# A helical minibinder against a phage terminase small subunit

The target is a P27 family phage terminase small subunit from Bradyrhizobium, or possibly one domain of it: MTTQTYKPPKHLSKDAAAFFSGAVAEYEFEPHHIILLTKACEAYDRAEDARKVIAKEGMTYQDRFGSPRAHPAVGIERDSRIGMARLFRELGLDIGEAASGRPPALPANRR

The starting binder has 77 residues: SSREEFRFILSEFLRNMDETTAEYDKALDALDRGGDDDDSSESSSDIADALTEYFEMAPELIKVMIKKLRALRKRSQ

In silico complex, binder last:
Amino acid sequence: MTTQTYKPPKHLSKDAAAFFSGAVAEYEFEPHHIILLTKACEAYDRAEDARKVIAKEGMTYQDRFGSPRAHPAVGIERDSRIGMARLFRELGLDIGEAASGRPPALPANRR
Amino acid sequence: SSREEFRFILSEFLRNMDETTAEYDKALDALDRGGDDDDSSESSSDIADALTEYFEMAPELIKVMIKKLRALRKRSQ
């Protein structure tokens, strides 16, 4: 029985909250891991918000010299997606059972 | 185990996002460079269409991941 009842923060989108809930159902997180998980879910939501802006406004605008440039939200979307992936990897959620399924070494606290 | 399946679902999602990101970044760089290439006959609208296609794929990858996670959670209850 898990003893932690972390609920997804209310500011997360429905999809981000679903991922958050799935992760906490499968892992027991310490509070600092929950901070990283929340930041990853927020990065997902920022990427989705930027994607919707781009879908509505287009991938490009013309700068003051008439040259096409990427919409500012494109950088936000890309950086948020990359940040989300980094946070997931920092949490180790995408690593196979090797990270959590290795034969456990004895704890170093056997004094 | 459900934890192993959760990890696999996330790994598949991140791999697909990495592939989509690589194509997206390549196309975005070509678009920015195309603005500086005066004699390019390659249409910037073709590059923009490709960017739009890659960009729309990311929400579908996420929805697939979320659907799989919800199904996993039901089986684990």

The site is largely helical, with the target's nonpolar Phe19, Met59, Met84 and Phe88 lying among charged residues such as Glu26, Arg51, Arg78 and Arg81. The binder meets it with two helices. All structures and binding effects described here are computed, not measured. Each step makes replacements in the working design, the best binder so far.

## The Glu26 edge and the periphery

The first step is Ser76Arg, at the end of the binder's second helix, where serine grazes the target's Glu26. For binding, it is predicted to be inconsequential. Arginine forms a salt bridge with Glu26 and a hydrogen bond to the target's Ala25 backbone, but such exposed pairings probably gain little over contact with water.

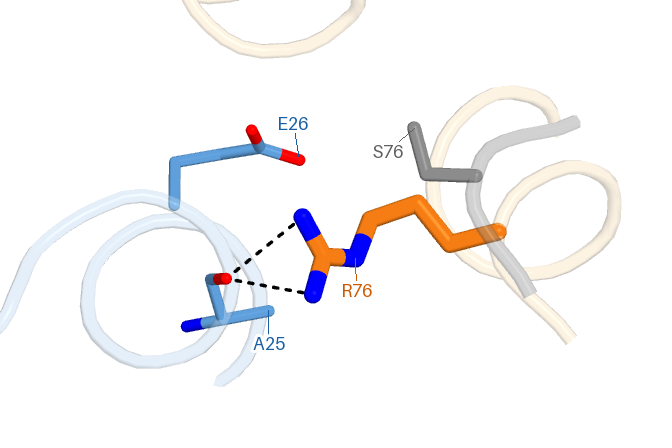
Ser76Arg beside Ala25 and Glu26, with the old side chain gray, the new one orange and target residues blue. Here and below, any dashes link polar atoms that lie close in one sampled model; the text counts only contacts that most of the models share.

Arg3Leu + Arg7Gln alters the first helix, where Arg3 meets the target's Glu26 and Tyr27, and Arg7 lies along its Asp94, Ile95 and Gly96. The variant is expected to bind on par with the working design. Leu3 keeps only Tyr27, to which Gln7 now hydrogen-bonds, so losses and gains may cancel.

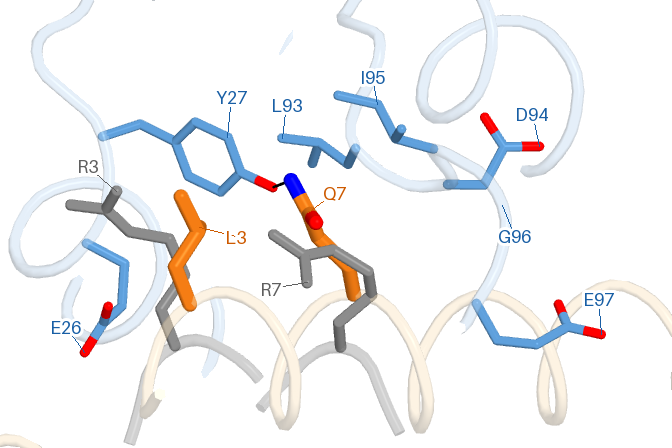
Arg3Leu + Arg7Gln with the target's Glu26, Tyr27 and Asp94 to Gly96.

Asp32Gln removes a first-helix charge that has no lasting target contact. The modelled interaction is undisturbed, and glutamine likewise finds no partner.

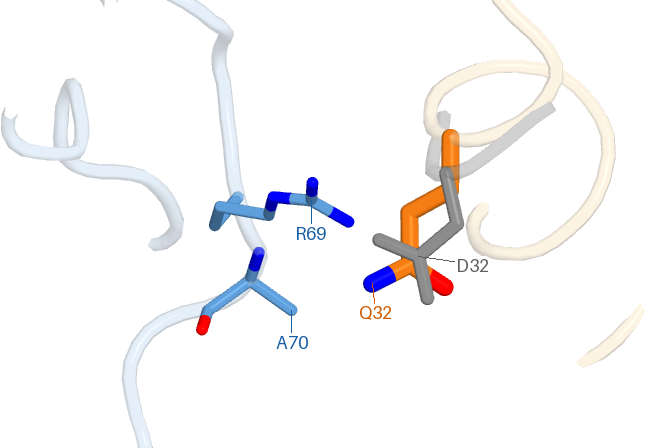
Asp32Gln with the target's Arg69 and Ala70.

## The first helix and the connecting loop

Phe6His + Tyr24Ile changes two aromatic residues. Phe6 rests among the target's Phe19, Gly22, Ala23, Glu26 and Tyr27, and Tyr24 against its Met59, Val74 and Arg81. The pair pushes predicted binding downward, and the binder can no longer be placed reliably. Histidine is more polar and isoleucine shorter than the residue each displaces, so either could be responsible.

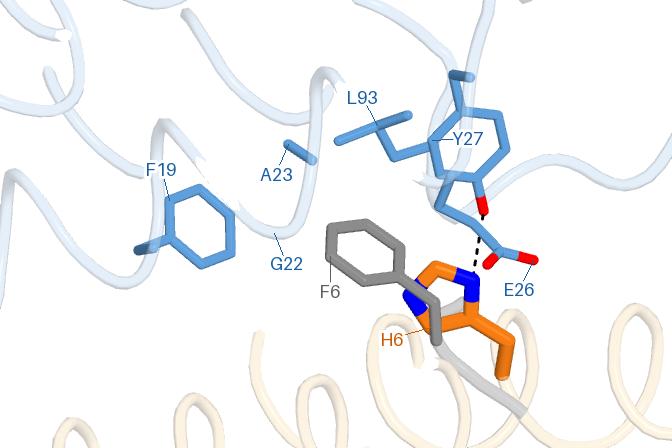
Phe6His among the target's Phe19, Ala23, Glu26 and Tyr27.

Arg7Gln is next made alone, at the contact with the target's Asp94 to Gly96. We would expect binding to match the working design's. Glutamine again hydrogen-bonds to Tyr27, apparently a fair exchange in this pose.

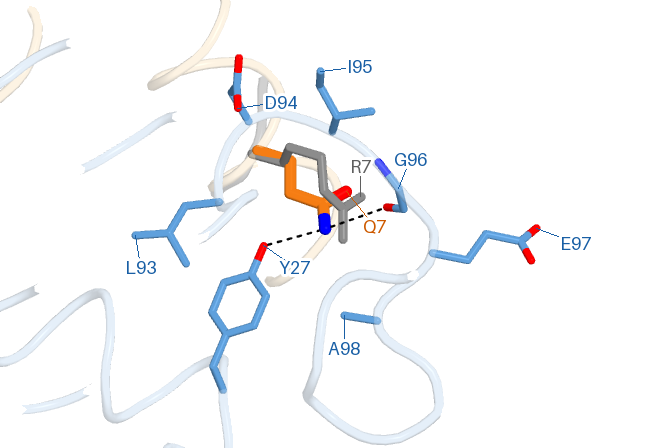
Arg7Gln between the target's Tyr27 and Asp94 to Gly96.

In Leu14Arg + Asp32Met, the leucine touches the target's Ala85, Phe88 and Asp94, while the aspartate has no steady partner. The combination is predicted to harm binding, and leaves the complex uncertain. A charge forced against Phe88 is a plausible cause, though Met32 is not tested separately.

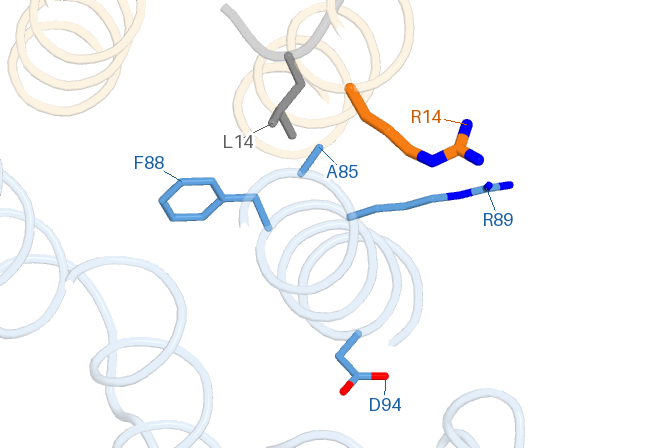
Leu14Arg with the target's Ala85, Phe88, Arg89 and Asp94.

Leu14Met + Leu72Glu changes the same leucine and another, in the second helix, that brushes the target's Glu26. This variant is expected to bind more weakly than the working design. No dependable pose emerges. Flexible methionine may fit less snugly, or Glu72 may repel Glu26.

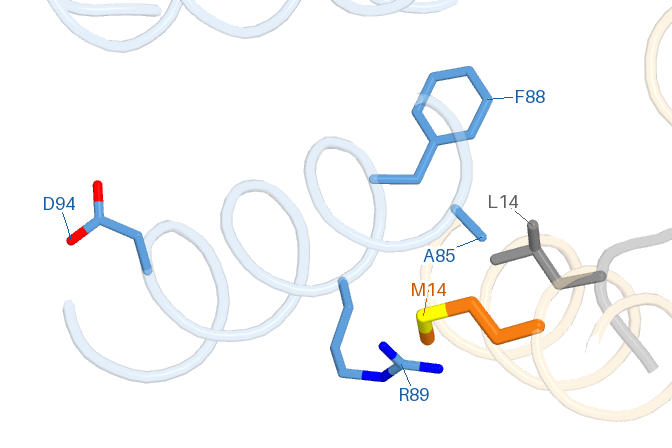
Leu14Met with the target's Ala85, Phe88, Arg89 and Asp94.

Gly35Tyr puts a ring on a loop residue that makes no regular contact with the target. The computed interaction is essentially unchanged. Tyrosine reaches the target's Pro68, but an isolated contact from a presumably mobile loop seems worth little.

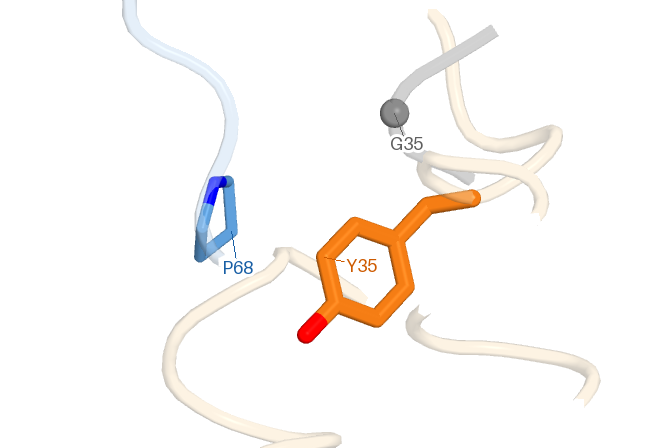
Gly35Tyr beside the target's Pro68, with the old binder laid onto the new pose.

Leu14Phe + Asp36Ala enlarges the side chain facing the target's Ala85 and Phe88 and trims a loop residue that lacks a partner. Together they lower predicted binding, with the binder's position left unresolved. The ring may be too bulky for the space leucine occupies.

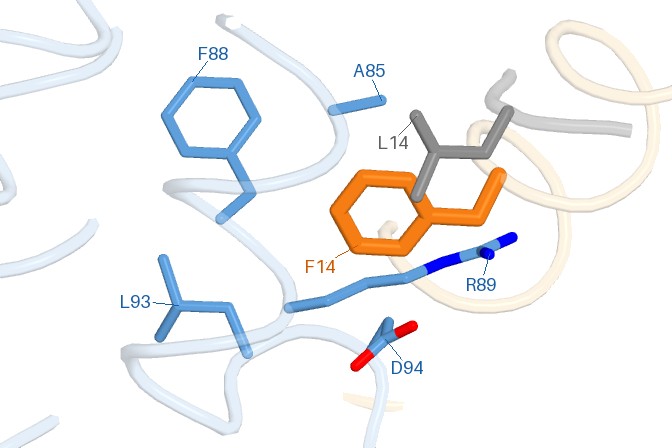
Leu14Phe with the target's Ala85, Phe88 and Leu93.

## The second helix and the N-terminal turns

Phe55Leu shrinks a second-helix residue lying against the target's Arg51 and Ile54. Expected binding is about that of the working design. Leucine keeps those neighbors and also touches the target's Met59 and Glu77, suggesting that a ring is dispensable in this pose.

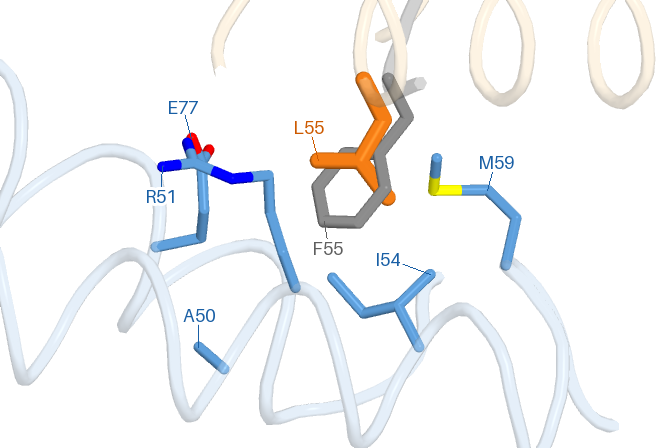
Phe55Leu with the target's Arg51, Ile54, Met59 and Glu77.

Phe6Tyr + Arg7Lys makes conservative changes at the ring beside the target's Phe19 and Ala23 and the arginine along its Asp94 to Gly96. The predicted effect on binding is harmful, and the modelled pose is unreliable. Since position 7 tolerates glutamine, suspicion falls on the new hydroxyl. Like histidine earlier, tyrosine may bring polarity where it is poorly accommodated.

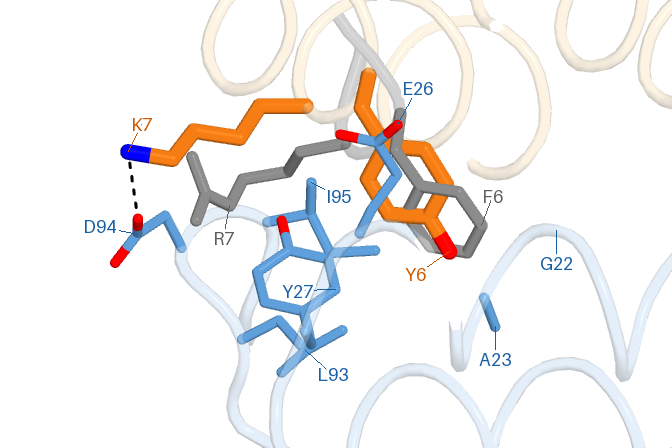
Phe6Tyr + Arg7Lys with the target's Ala23, Tyr27, Asp94 and Ile95.

Glu4Phe + Ile66Phe adds rings at a first-helix position without steady contacts and a second-helix position touching the target's Asp15. Binding is expected to be weaker than the working design's. No trustworthy arrangement is found, perhaps because Phe66 crowds the target, although Phe4 could contribute.

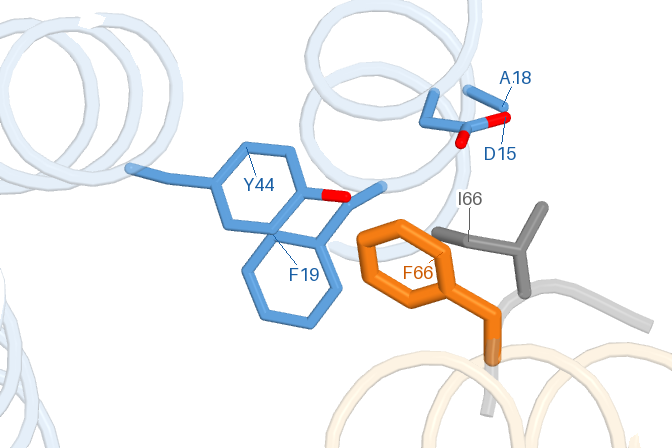
Ile66Phe with the target's Asp15, Ala18, Phe19 and Tyr44.

Ser2Pro + Leu14Phe removes a hydrogen bond to the target's Glu26 and revisits the leucine facing its Phe88. The modelled interaction is undermined, and the binder's placement is doubtful. Every variant altering Leu14 has fared worse, whatever the accompanying replacement, which suggests a need for leucine's shape without proving it.

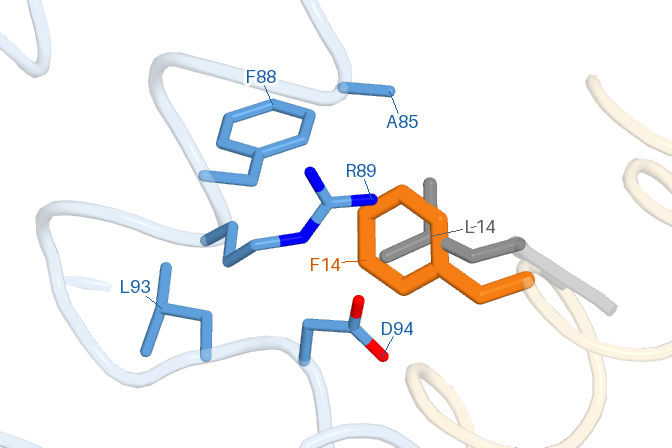
Leu14Phe with the target's Ala85, Phe88, Arg89 and Leu93.

Ile66Lys, made alone, puts a positive charge where isoleucine touches the target's Asp15. It drives predicted binding down, and no credible complex results. Although the charges look complementary, the target's Ala18 and Phe19 are also nearby. Taken with the Phe66 variant, this points to a preference for a compact nonpolar side chain.

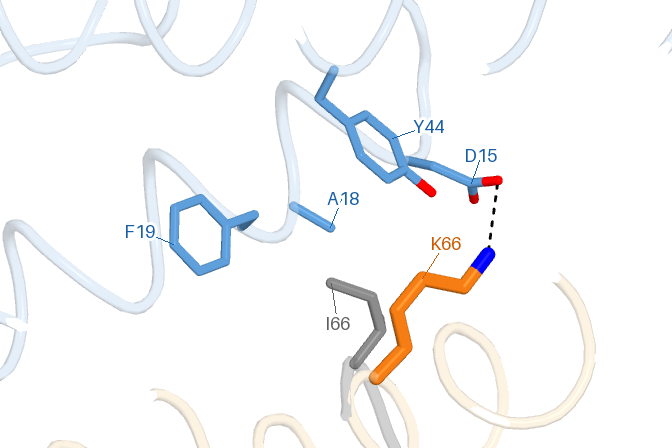
Ile66Lys with the target's Asp15, Ala18, Phe19 and Tyr44.

## The Arg51 patch and the Ile95 edge

Leu51Trp + Phe55Tyr enlarges neighbors on the second helix, where leucine touches the target's Met59 and phenylalanine its Arg51 and Ile54. We would expect much stronger binding than the working design's, and both replacements are carried forward.

Trp51 spans the target's Arg51, Ile54, Ala55 and Met59. Tyr55 lies against Arg51 and Ala55, with a backbone hydrogen bond to the arginine. The pose shifts: the binder's Arg7 gains a hydrogen bond to the target's Gly92 backbone and Ser11 one to the Asp94 side chain, while Asp18 loses its salt bridge with the target's Arg89. Broad rings plausibly cover this patch better, including arginine's long flank, but neither replacement can be credited alone.

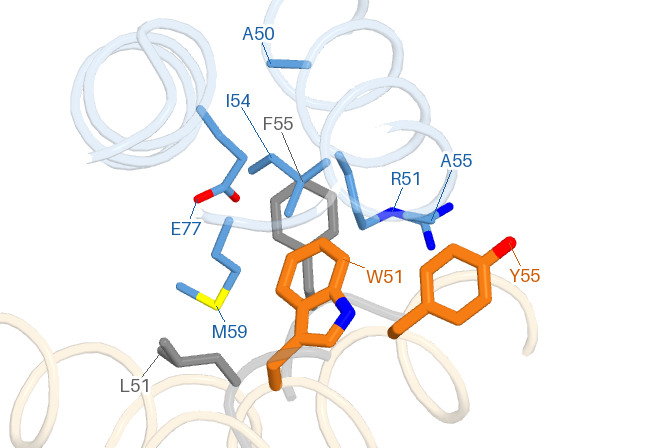
Leu51Trp + Phe55Tyr with the target's Arg51, Ile54, Ala55 and Met59.

Arg3Leu is now made alone, at a position that originally hydrogen-bonds to the target's Glu26 and leans on its Tyr27. It is predicted to benefit binding and joins the working design. Leucine keeps Tyr27 and reaches the target's Ile95. The binder's Phe6 moves from Gly22 and Glu26 toward the target's Phe29 and Ile95, and Ser2 loses its bond to Glu26. A nonpolar cluster seems to outweigh exposed hydrogen bonds. Leu3 did not reach Ile95 when paired with Gln7 earlier, so its value may depend on the shifted pose or on Arg7.

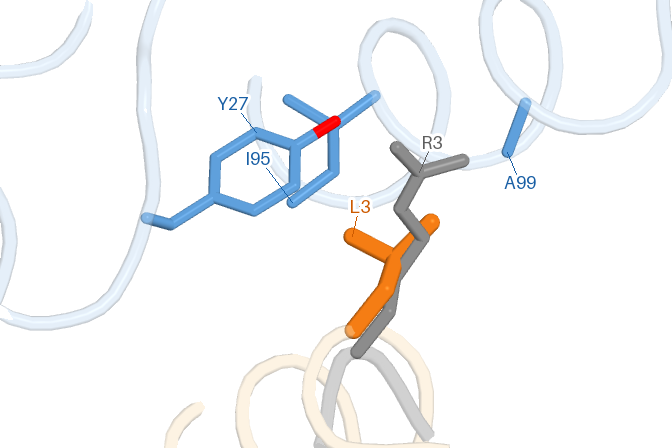
Arg3Leu with the target's Tyr27, Ile95 and Ala99, the old binder laid onto the new pose.

Arg7Gln + Ser11Ala replaces an arginine that now bonds to the target's Gly92 backbone and lies along Ile95 and Gly96, together with a serine that no longer has a steady contact. The variant is expected to bind far more weakly than the working design. Gln7 bonds to Tyr27 while still touching Ile95, and Ala11 meets Asp94. The pose shifts, with Leu3 and Phe6 leaving Ile95 as the helix's tip returns toward Glu26. Arg7, dispensable at the start, may now hold the cluster in place, though Ala11 could share the blame.

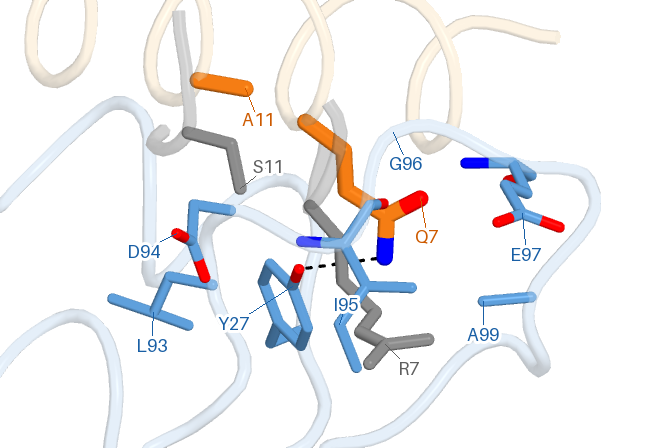
Arg7Gln + Ser11Ala with the target's Tyr27 and Asp94 to Gly96.

## What the target asks of a binder

The best design carries Arg3Leu + Leu51Trp + Phe55Tyr. It is predicted to bind far better than the starting binder, through a confidently modelled interface: SSLEEFRFILSEFLRNMDETTAEYDKALDALDRGGDDDDSSESSSDIADAWTEYYEMAPELIKVMIKKLRALRKRSQ

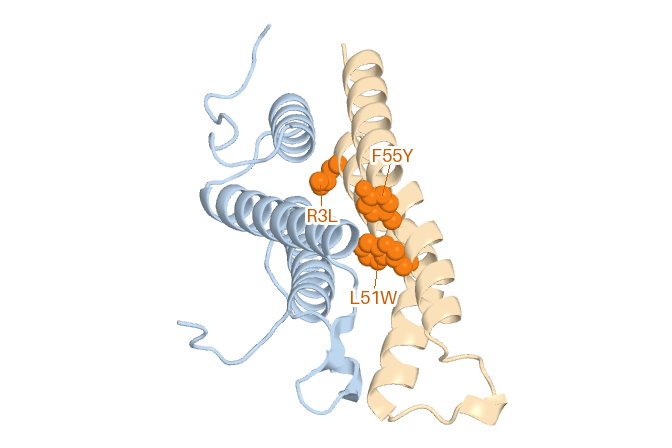
The final complex, with the target pale blue, the binder pale orange and the changed side chains as orange spheres.

The predictions favor a mostly nonpolar binding face. On the binder, this means Trp51 and Tyr55 together over the target's Arg51 to Met59, and Leu3 and Phe6 against its Ile95, with Arg7 reaching the Gly92 backbone. It also means keeping Leu14 against the target's Ala85 and Phe88, and Ile66 against its Ala18 and Phe19. The binder's Asp25 and Asp29 form salt bridges with the target's Arg78, though their importance is untested.

The same predictions argue against lysine at binder position 66. Less firmly, because the replacements came in pairs, they discourage a ring there, polar rings at 6, departures from leucine at 14, and changes to Arg7 and Ser11 in the final pose. Extra peripheral contacts from positions 35 and 76 bring no predicted gain.